# A helical minibinder against a Flavobacteriales GAF domain-containing protein

Target sequence: MNLASPPLRDLAERLLAEERAPGEGASDPPVARVCGKLGALLSKLAGAAGYRSLLSRALALAQVEAPALKTLHVLPDGKLIGFYEATEGTHKEEFARSEVALVAQLLGLLNTFIGEPLTLQLVKEAWPEIVLDPSSDSPKT

Starting binder sequence: SEEERERIEEQLRRILYIRGFRELAEEYRRLYEEGLSPEELDRRLEEIEERARRKRAEEEEIIRRIIEELSR

Here is the predicted structure of the unmutated complex.
């Protein structure tokens, strides 16, 4: 099952943009920081092991469409590793799409478990200054 | 007021959904510890996800009824 709907991919892109470092850049790609911020909140809600399992599921789902993510692993503490291999072997644009896929799958899992309203609330807690587009009513909401 | 009603709905969702979320995340954790094949793990996780969708629908109905009671 693919949990990454087009609206969730749009939200994922916004979150990744919030974490893009100015200049030549952070040692970690934006996806690591996005997952880290969501992970901090989700670990408080579900425990560290619970978050690790959710992230592992999101990663497995994203790897179906994003081969660049196949070098990534989720450590027991919930940290993602393997970015050096992924970024060195992948065009920047393809890696950016892979980042969107991973974040969108994680957001899709959240929507499945707690629904879109609460998911968006958690996003605003992690990124208080984010402007969520009043935009996209989901076609089915 | 409409703003107060929306705030109450949000609080109810937070209470109900966070508790259910913790339970489902624990089920996820237990499955990852069982050493299942990748295919069996995927199937079992999908079953949990399907149950979560049904539970959320039931909880939305509970919230709707509570809000209607408060609107009297």
């Amino acid at each position: 099952m693919n949990l990454a709907s087009p609206p969730l991919r749009d939200l994922a892109e916004r979150l990744l943009a919030e974490e893009r470092a100015p200049g030549e850049g952070a040692s970690d790609p934006p996806v690591a920081r996005v997952c880290g911020k969501l992970g901090a909140l989700l670990s408080k809600l579900a425990g560290a092991a619970g978050y690790r399992s959710l992230l592992s599921r999101a990663l497995a789902l994203a790897q179906v469409e994003a081969p660049a993510l196949k070098t990534l692993h989720v450590l027991p503490d919930g940290k993602l590793i393997g970015f050096y291999e992924a970024t060195e072997g992948t065009h920047k644009e393809e890696f950016a799409r892979s980042e969107v896929a991973l974040v969108a799958q994680l957001l899709g899992l959240l929507n499945t478990f707690i629904g879109e309203p609460l998911t968006l609330q958690l996003v605003k807690e992690a990124w208080p200054e984010i402007v969520l587009d009043p935009s996209s009513d989901s076609p089915k909401t | 007021s409409e703003e107060e009603r929306e705030r109450i709905e949000e609080q109810l969702r937070r209470i109900l959904y966070i508790r259910g979320f913790r339970e489902l995340a624990e089920e996820y954790r237990r499955l990852y510890e069982e050493g299942l094949s990748p295919e069996e793990l995927d199937r079992r996780l999908e079953e949990i996800e399907e149950r979560a969708r049904r539970k959320r629908a039931e909880e939305e109905e509970i919230i709707r009824r509570i809000i209607e009671e408060l609107s009297r």

The site on this GAF domain-containing protein was largely helical, with a nonpolar patch formed by L42, L45, A46, L54, L110, F113 and I114, and charged R57 and E125 at its margins. The 72-residue binder laid F21 and Y28 of its first helix against the site, while its second helix ran past the target's R57 and F113.

The structures were computed rather than measured, as was each verdict on whether a change strengthened, weakened or maintained binding. Every trial modified the best design so far, called the parent sequence; all mutations were in the binder.

## The rim and the nonpolar patch

In the first trial, R14V ranked worse than the starting design. Binder R14 had lain against target L118 and formed a salt bridge with E125. Valine, short and uncharged, only grazed L118, so the loss of both reach and charge probably mattered.

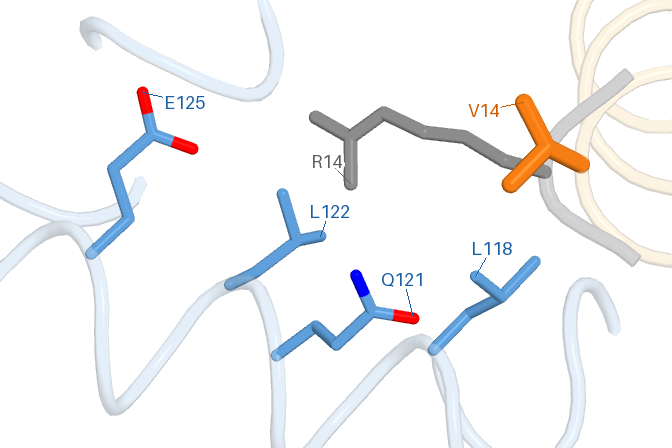
R14V near target L118, Q121, L122 and E125, with the old side chain gray, the new one orange and target residues blue. Only one of the repeated predictions is pictured each time, with dashes for its possible hydrogen bonds; the text goes by what most predictions agree on, which may be fewer bonds.

Y28R/I48V was computed to be highly unfavorable, and the binder could no longer be placed reliably. Binder Y28 had rested on target S53, L54, R57 and F113, whereas I48 had merely brushed F113. Replacing an aromatic ring with a positive charge beside R57 was the likelier cause, though neither mutation was tested alone.

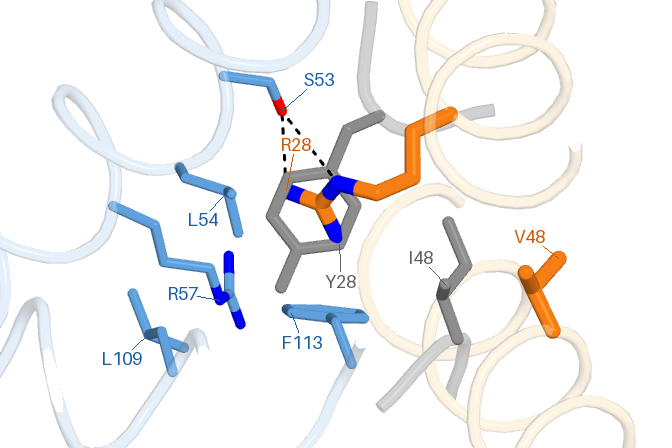
Y28R/I48V with target S53, L54, R57, L109 and F113.

A25Y/D42Q came out behind in the prediction. Binder A25 had touched only target G50; tyrosine added A46, Y51 and L54, and hydrogen-bonded to the backbone of G47 and Y51. Glutamine, however, gave up the salt bridge between binder D42 and target R57. That loss, or difficulty accommodating the rigid ring, may have outweighed the new contacts.

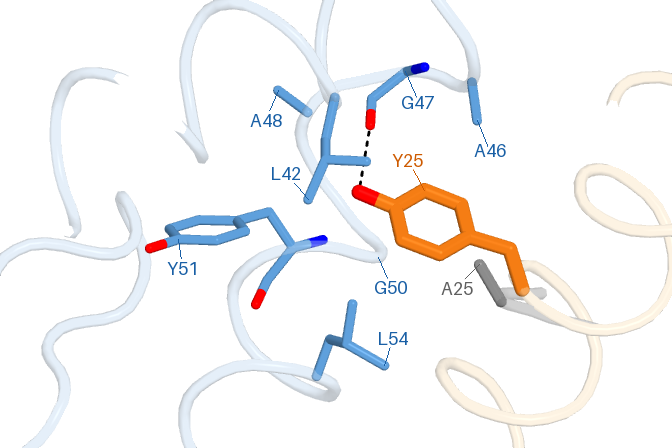
A25Y with target A46, G47, G50, Y51 and L54.

A25M, made alone, ranked better and entered the parent sequence. Where alanine had met target G50, methionine reached A46, L54 and F113, and binder R53 also came to rest on target T112. A flexible, nonpolar side chain apparently filled space that alanine had left open.

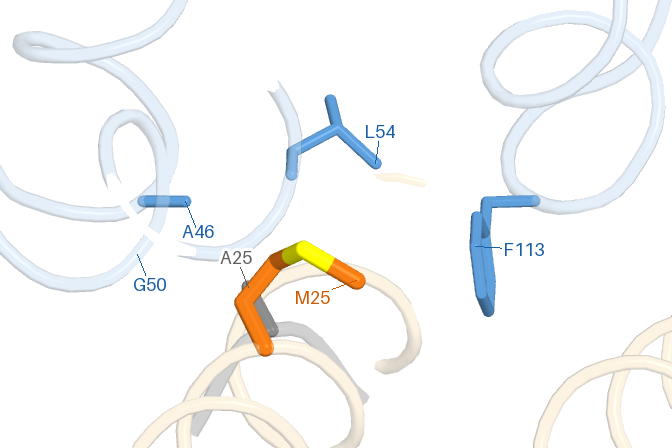
A25M with target A46, G50, L54 and F113.

## Around target F113 and along the first helix

I48K/R56E ranked far worse, leaving no dependable model of the complex. In the parent sequence, binder I48 lay on target F113, while R56 hydrogen-bonded to the backbone of N111 and T112 and leaned on F113, I114 and G115. Glutamate cannot donate such bonds, and lysine would bring charge to a nonpolar contact; either could have been responsible.

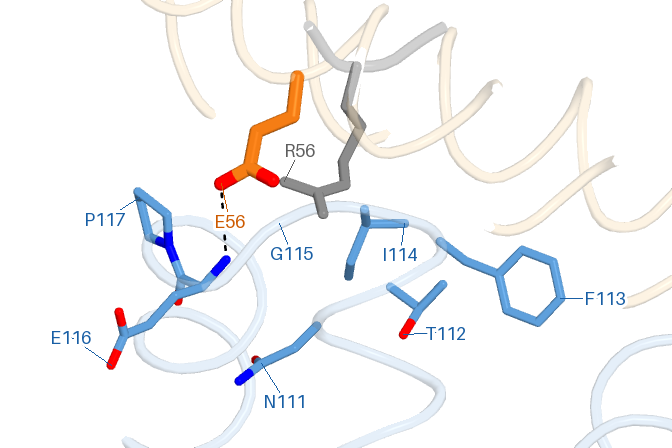
R56E beside the target segment from N111 to P117.

R22K/L24S was predicted to stabilize the complex and was carried forward. Binder K22 still touched target L45 but lacked arginine's hydrogen bond to its backbone, and S24 met F113 as leucine had. These contacts did not explain the gain.

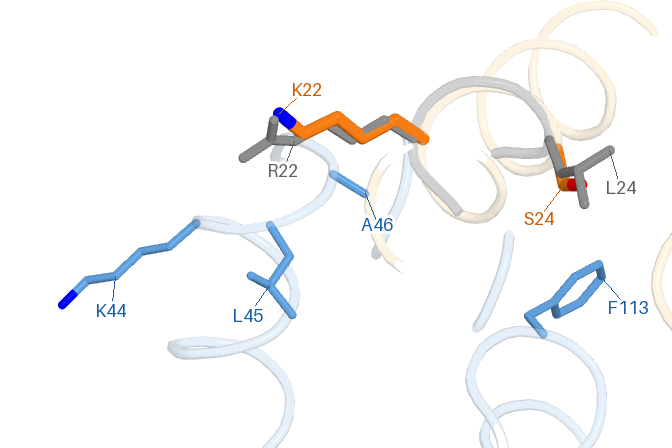
R22K/L24S with target K44, L45, A46 and F113.

Y17L/R29E came out ahead in the prediction and became the parent sequence. Binder L17 preserved tyrosine's contact with target I114. E29 kept arginine's contact with A49 and added G50, including a backbone hydrogen bond. Elsewhere, binder R13 gained target P117, while some contacts lapsed, including binder E10's hydrogen bond to Q121. The closer fit at G50 may have helped, but the credit could not be divided.

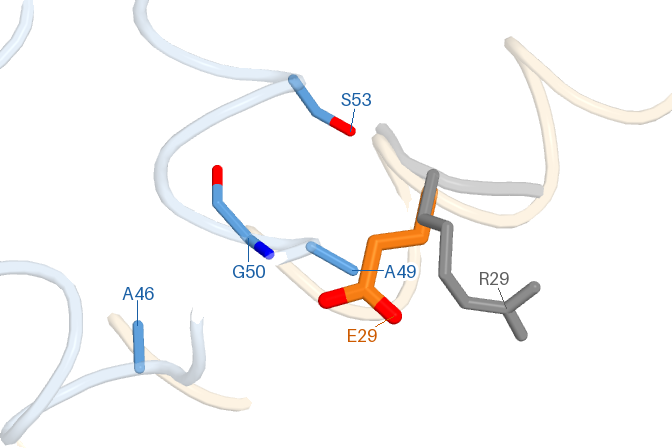
R29E with target A46, A49, G50 and S53.

## The flanks and the second helix

Y32R/R56Q was computed to be unfavorable. Binder Y32 had covered target S53 and S56 and hydrogen-bonded to the backbone of R57; arginine only skimmed the serines. Binder Q56 stayed against target I114 and G115 but lost the backbone bonds to N111 and T112. A new salt bridge from binder E29 to target R52 evidently did not compensate.

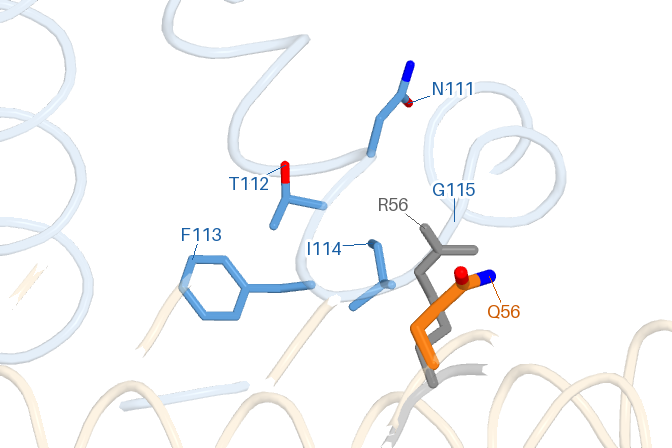
R56Q with target N111, T112, F113, I114 and G115.

E59L/E61R left the ranking essentially unchanged, and the parent sequence was retained. Neither position engaged the target consistently before or after, which probably explained why such different chemistry was tolerated.

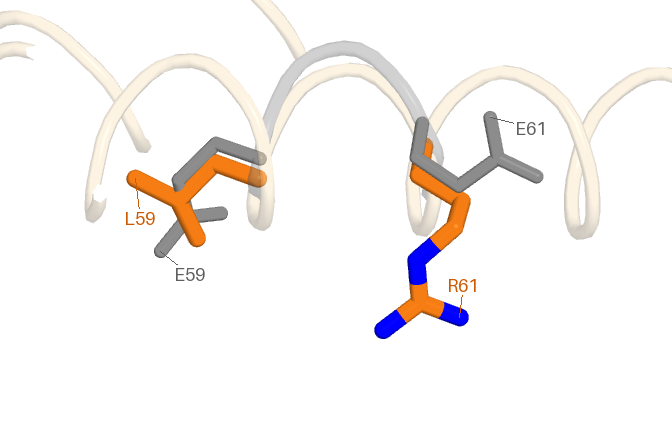
E59L/E61R, with no target residue near enough to be drawn.

E46R was computed to be roughly neutral and was not adopted. Like glutamate, the binder's new arginine touched target M1, but it also brought positive charge close to target R57. Any repulsion at this edge seemed small or was offset.

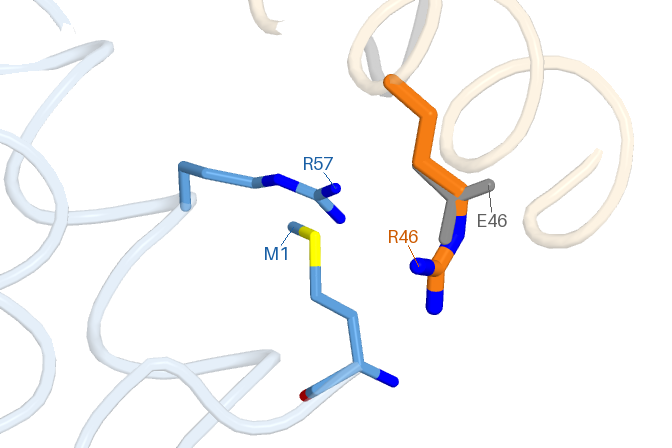
E46R with target M1 and R57.

For S37G/E60M, the prediction was again about level with the parent sequence, which stayed in place. Binder position 37, in the loop, had no lasting target contact as either residue, and methionine lost only E60's glancing contact with target G115. Binder E10 and R14 gained hydrogen bonds to target Q121 as other contacts faded, with no evident net benefit.

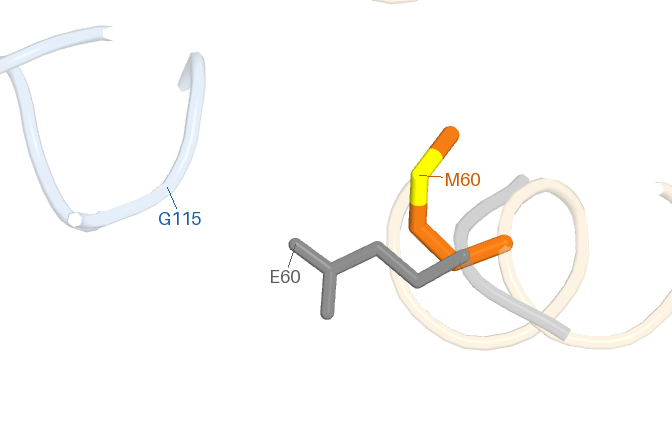
E60M with target G115.

E29Q/R53L ranked about the same and was set aside. Binder Q29 kept target A49 but lost G50 and the backbone hydrogen bond, while L53 rested on target T112 as arginine had. Unless the mutations offset each other, neither that bond nor the charge at position 29 was essential.

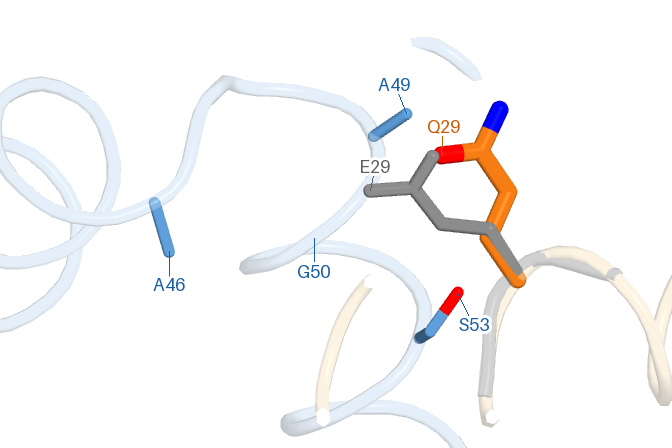
E29Q with target A46, A49, G50 and S53.

## Beside target S53 and S56

Y32F made no appreciable difference to predicted binding, so tyrosine stayed. Phenylalanine lost the hydrogen bond to the backbone of target R57 but lay against S53, S56 and R57. The hydroxyl therefore appeared dispensable as long as the ring remained.

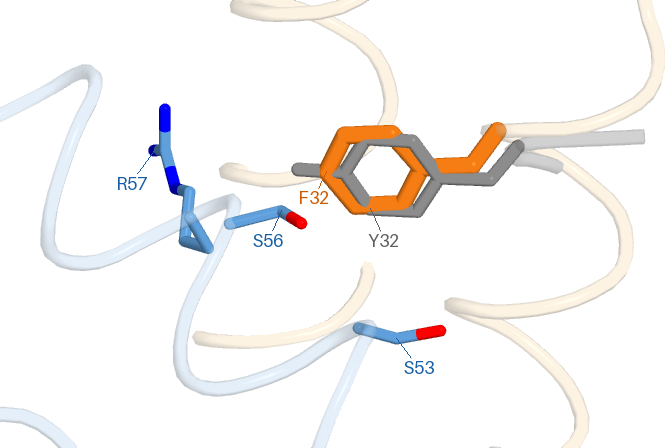
Y32F with target S53, S56 and R57.

Y32I/L70A was predicted to destabilize the complex. Binder I32 touched only target S53, giving up S56 and R57, while position 70 had no persistent target contact in either form. Together with the phenylalanine and arginine variants, this suggested a preference for a broad aromatic face at position 32, although L70A might have affected the binder's own fold.

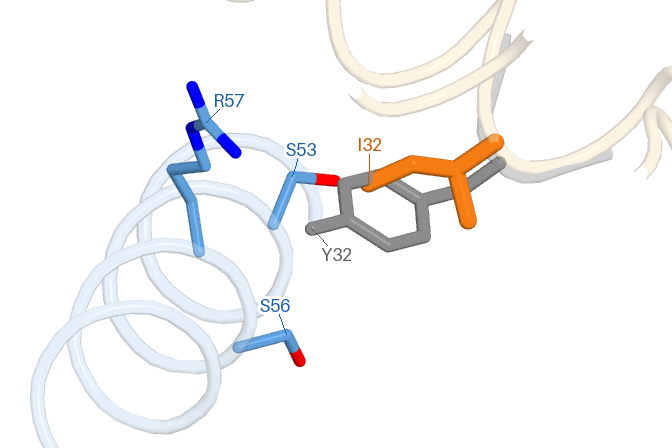
Y32I with target S53, S56 and R57.

## The nonpolar patch and the rim near E125

M25K came out far behind in the prediction. Binder M25 had nestled among target A46, G50, L54 and F113; lysine kept only G50 of these and hydrogen-bonded to the backbone of A49. Binder F21 also lost target L110. The two side chains are similarly long and flexible, so the likely problem was placing a charge in nonpolar surroundings.

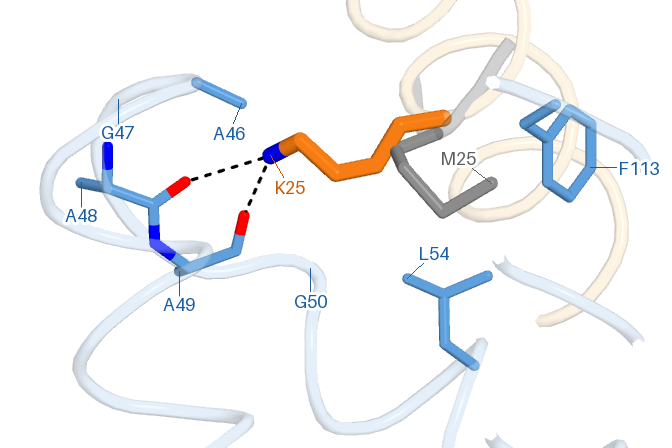
M25K with target A46, A49, G50, L54 and F113.

R13Y/R14S ranked worse. Tyrosine lost binder R13's contact with target P117, and serine, only just reaching L118, abandoned R14's salt bridge with E125. The outcome echoed R14V and supported a role for that ion pair, though R13Y may have contributed.

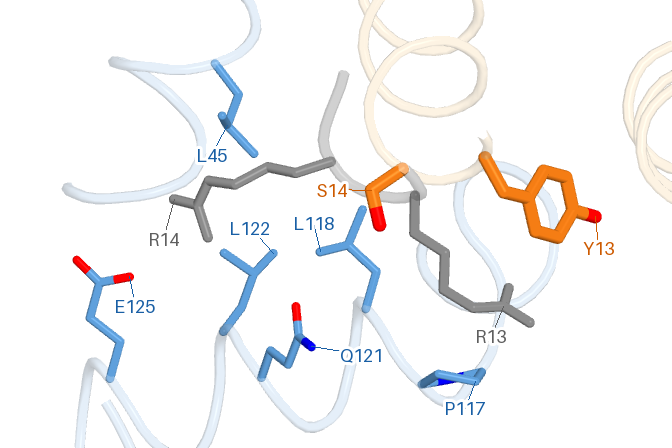
R13Y/R14S with target P117, L118, Q121, L122 and E125.

## The interface as a whole

The best design carried Y17L/R22K/L24S/A25M/R29E. It ranked far better than the start, and its interface was predicted with confidence.

Final binder sequence: SEEERERIEEQLRRILLIRGFKESMEEYERLYEEGLSPEELDRRLEEIEERARRKRAEEEEIIRRIIEELSR

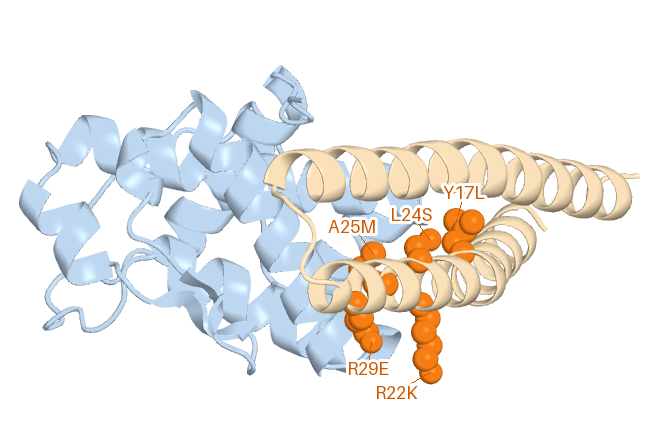
The final complex, with the target pale blue, the binder pale orange and side chains that differ from the start as orange spheres.

The predictions favored a nonpolar center on the binder: F21, never varied, spanning the target's hydrophobic patch, flexible M25 against A46, G50, L54 and F113, and aromatic Y28 alongside. At binder position 32, either tyrosine or phenylalanine served to cover target S53 and S56.

Around this center, the preferred design paired binder R14 with target E125, set binder D42 and E49 against target R57, and used binder R56 to bond to the backbone of target N111 and T112. Binder positions 29, 37, 46, 53 and 59 to 61 tolerated the changes tried with little net effect.

Single mutations argued most directly against lysine at binder position 25 and a short, uncharged residue at 14. Paired mutations cautioned, less decisively, against positive charge at 28 or 48, tyrosine at 25, a nonaromatic residue at 32, and removal of D42 or R56. Added contacts alone did not ensure better predicted binding; the clearest gain from a single mutation came from fitting a pliable nonpolar side chain to a nonpolar surface.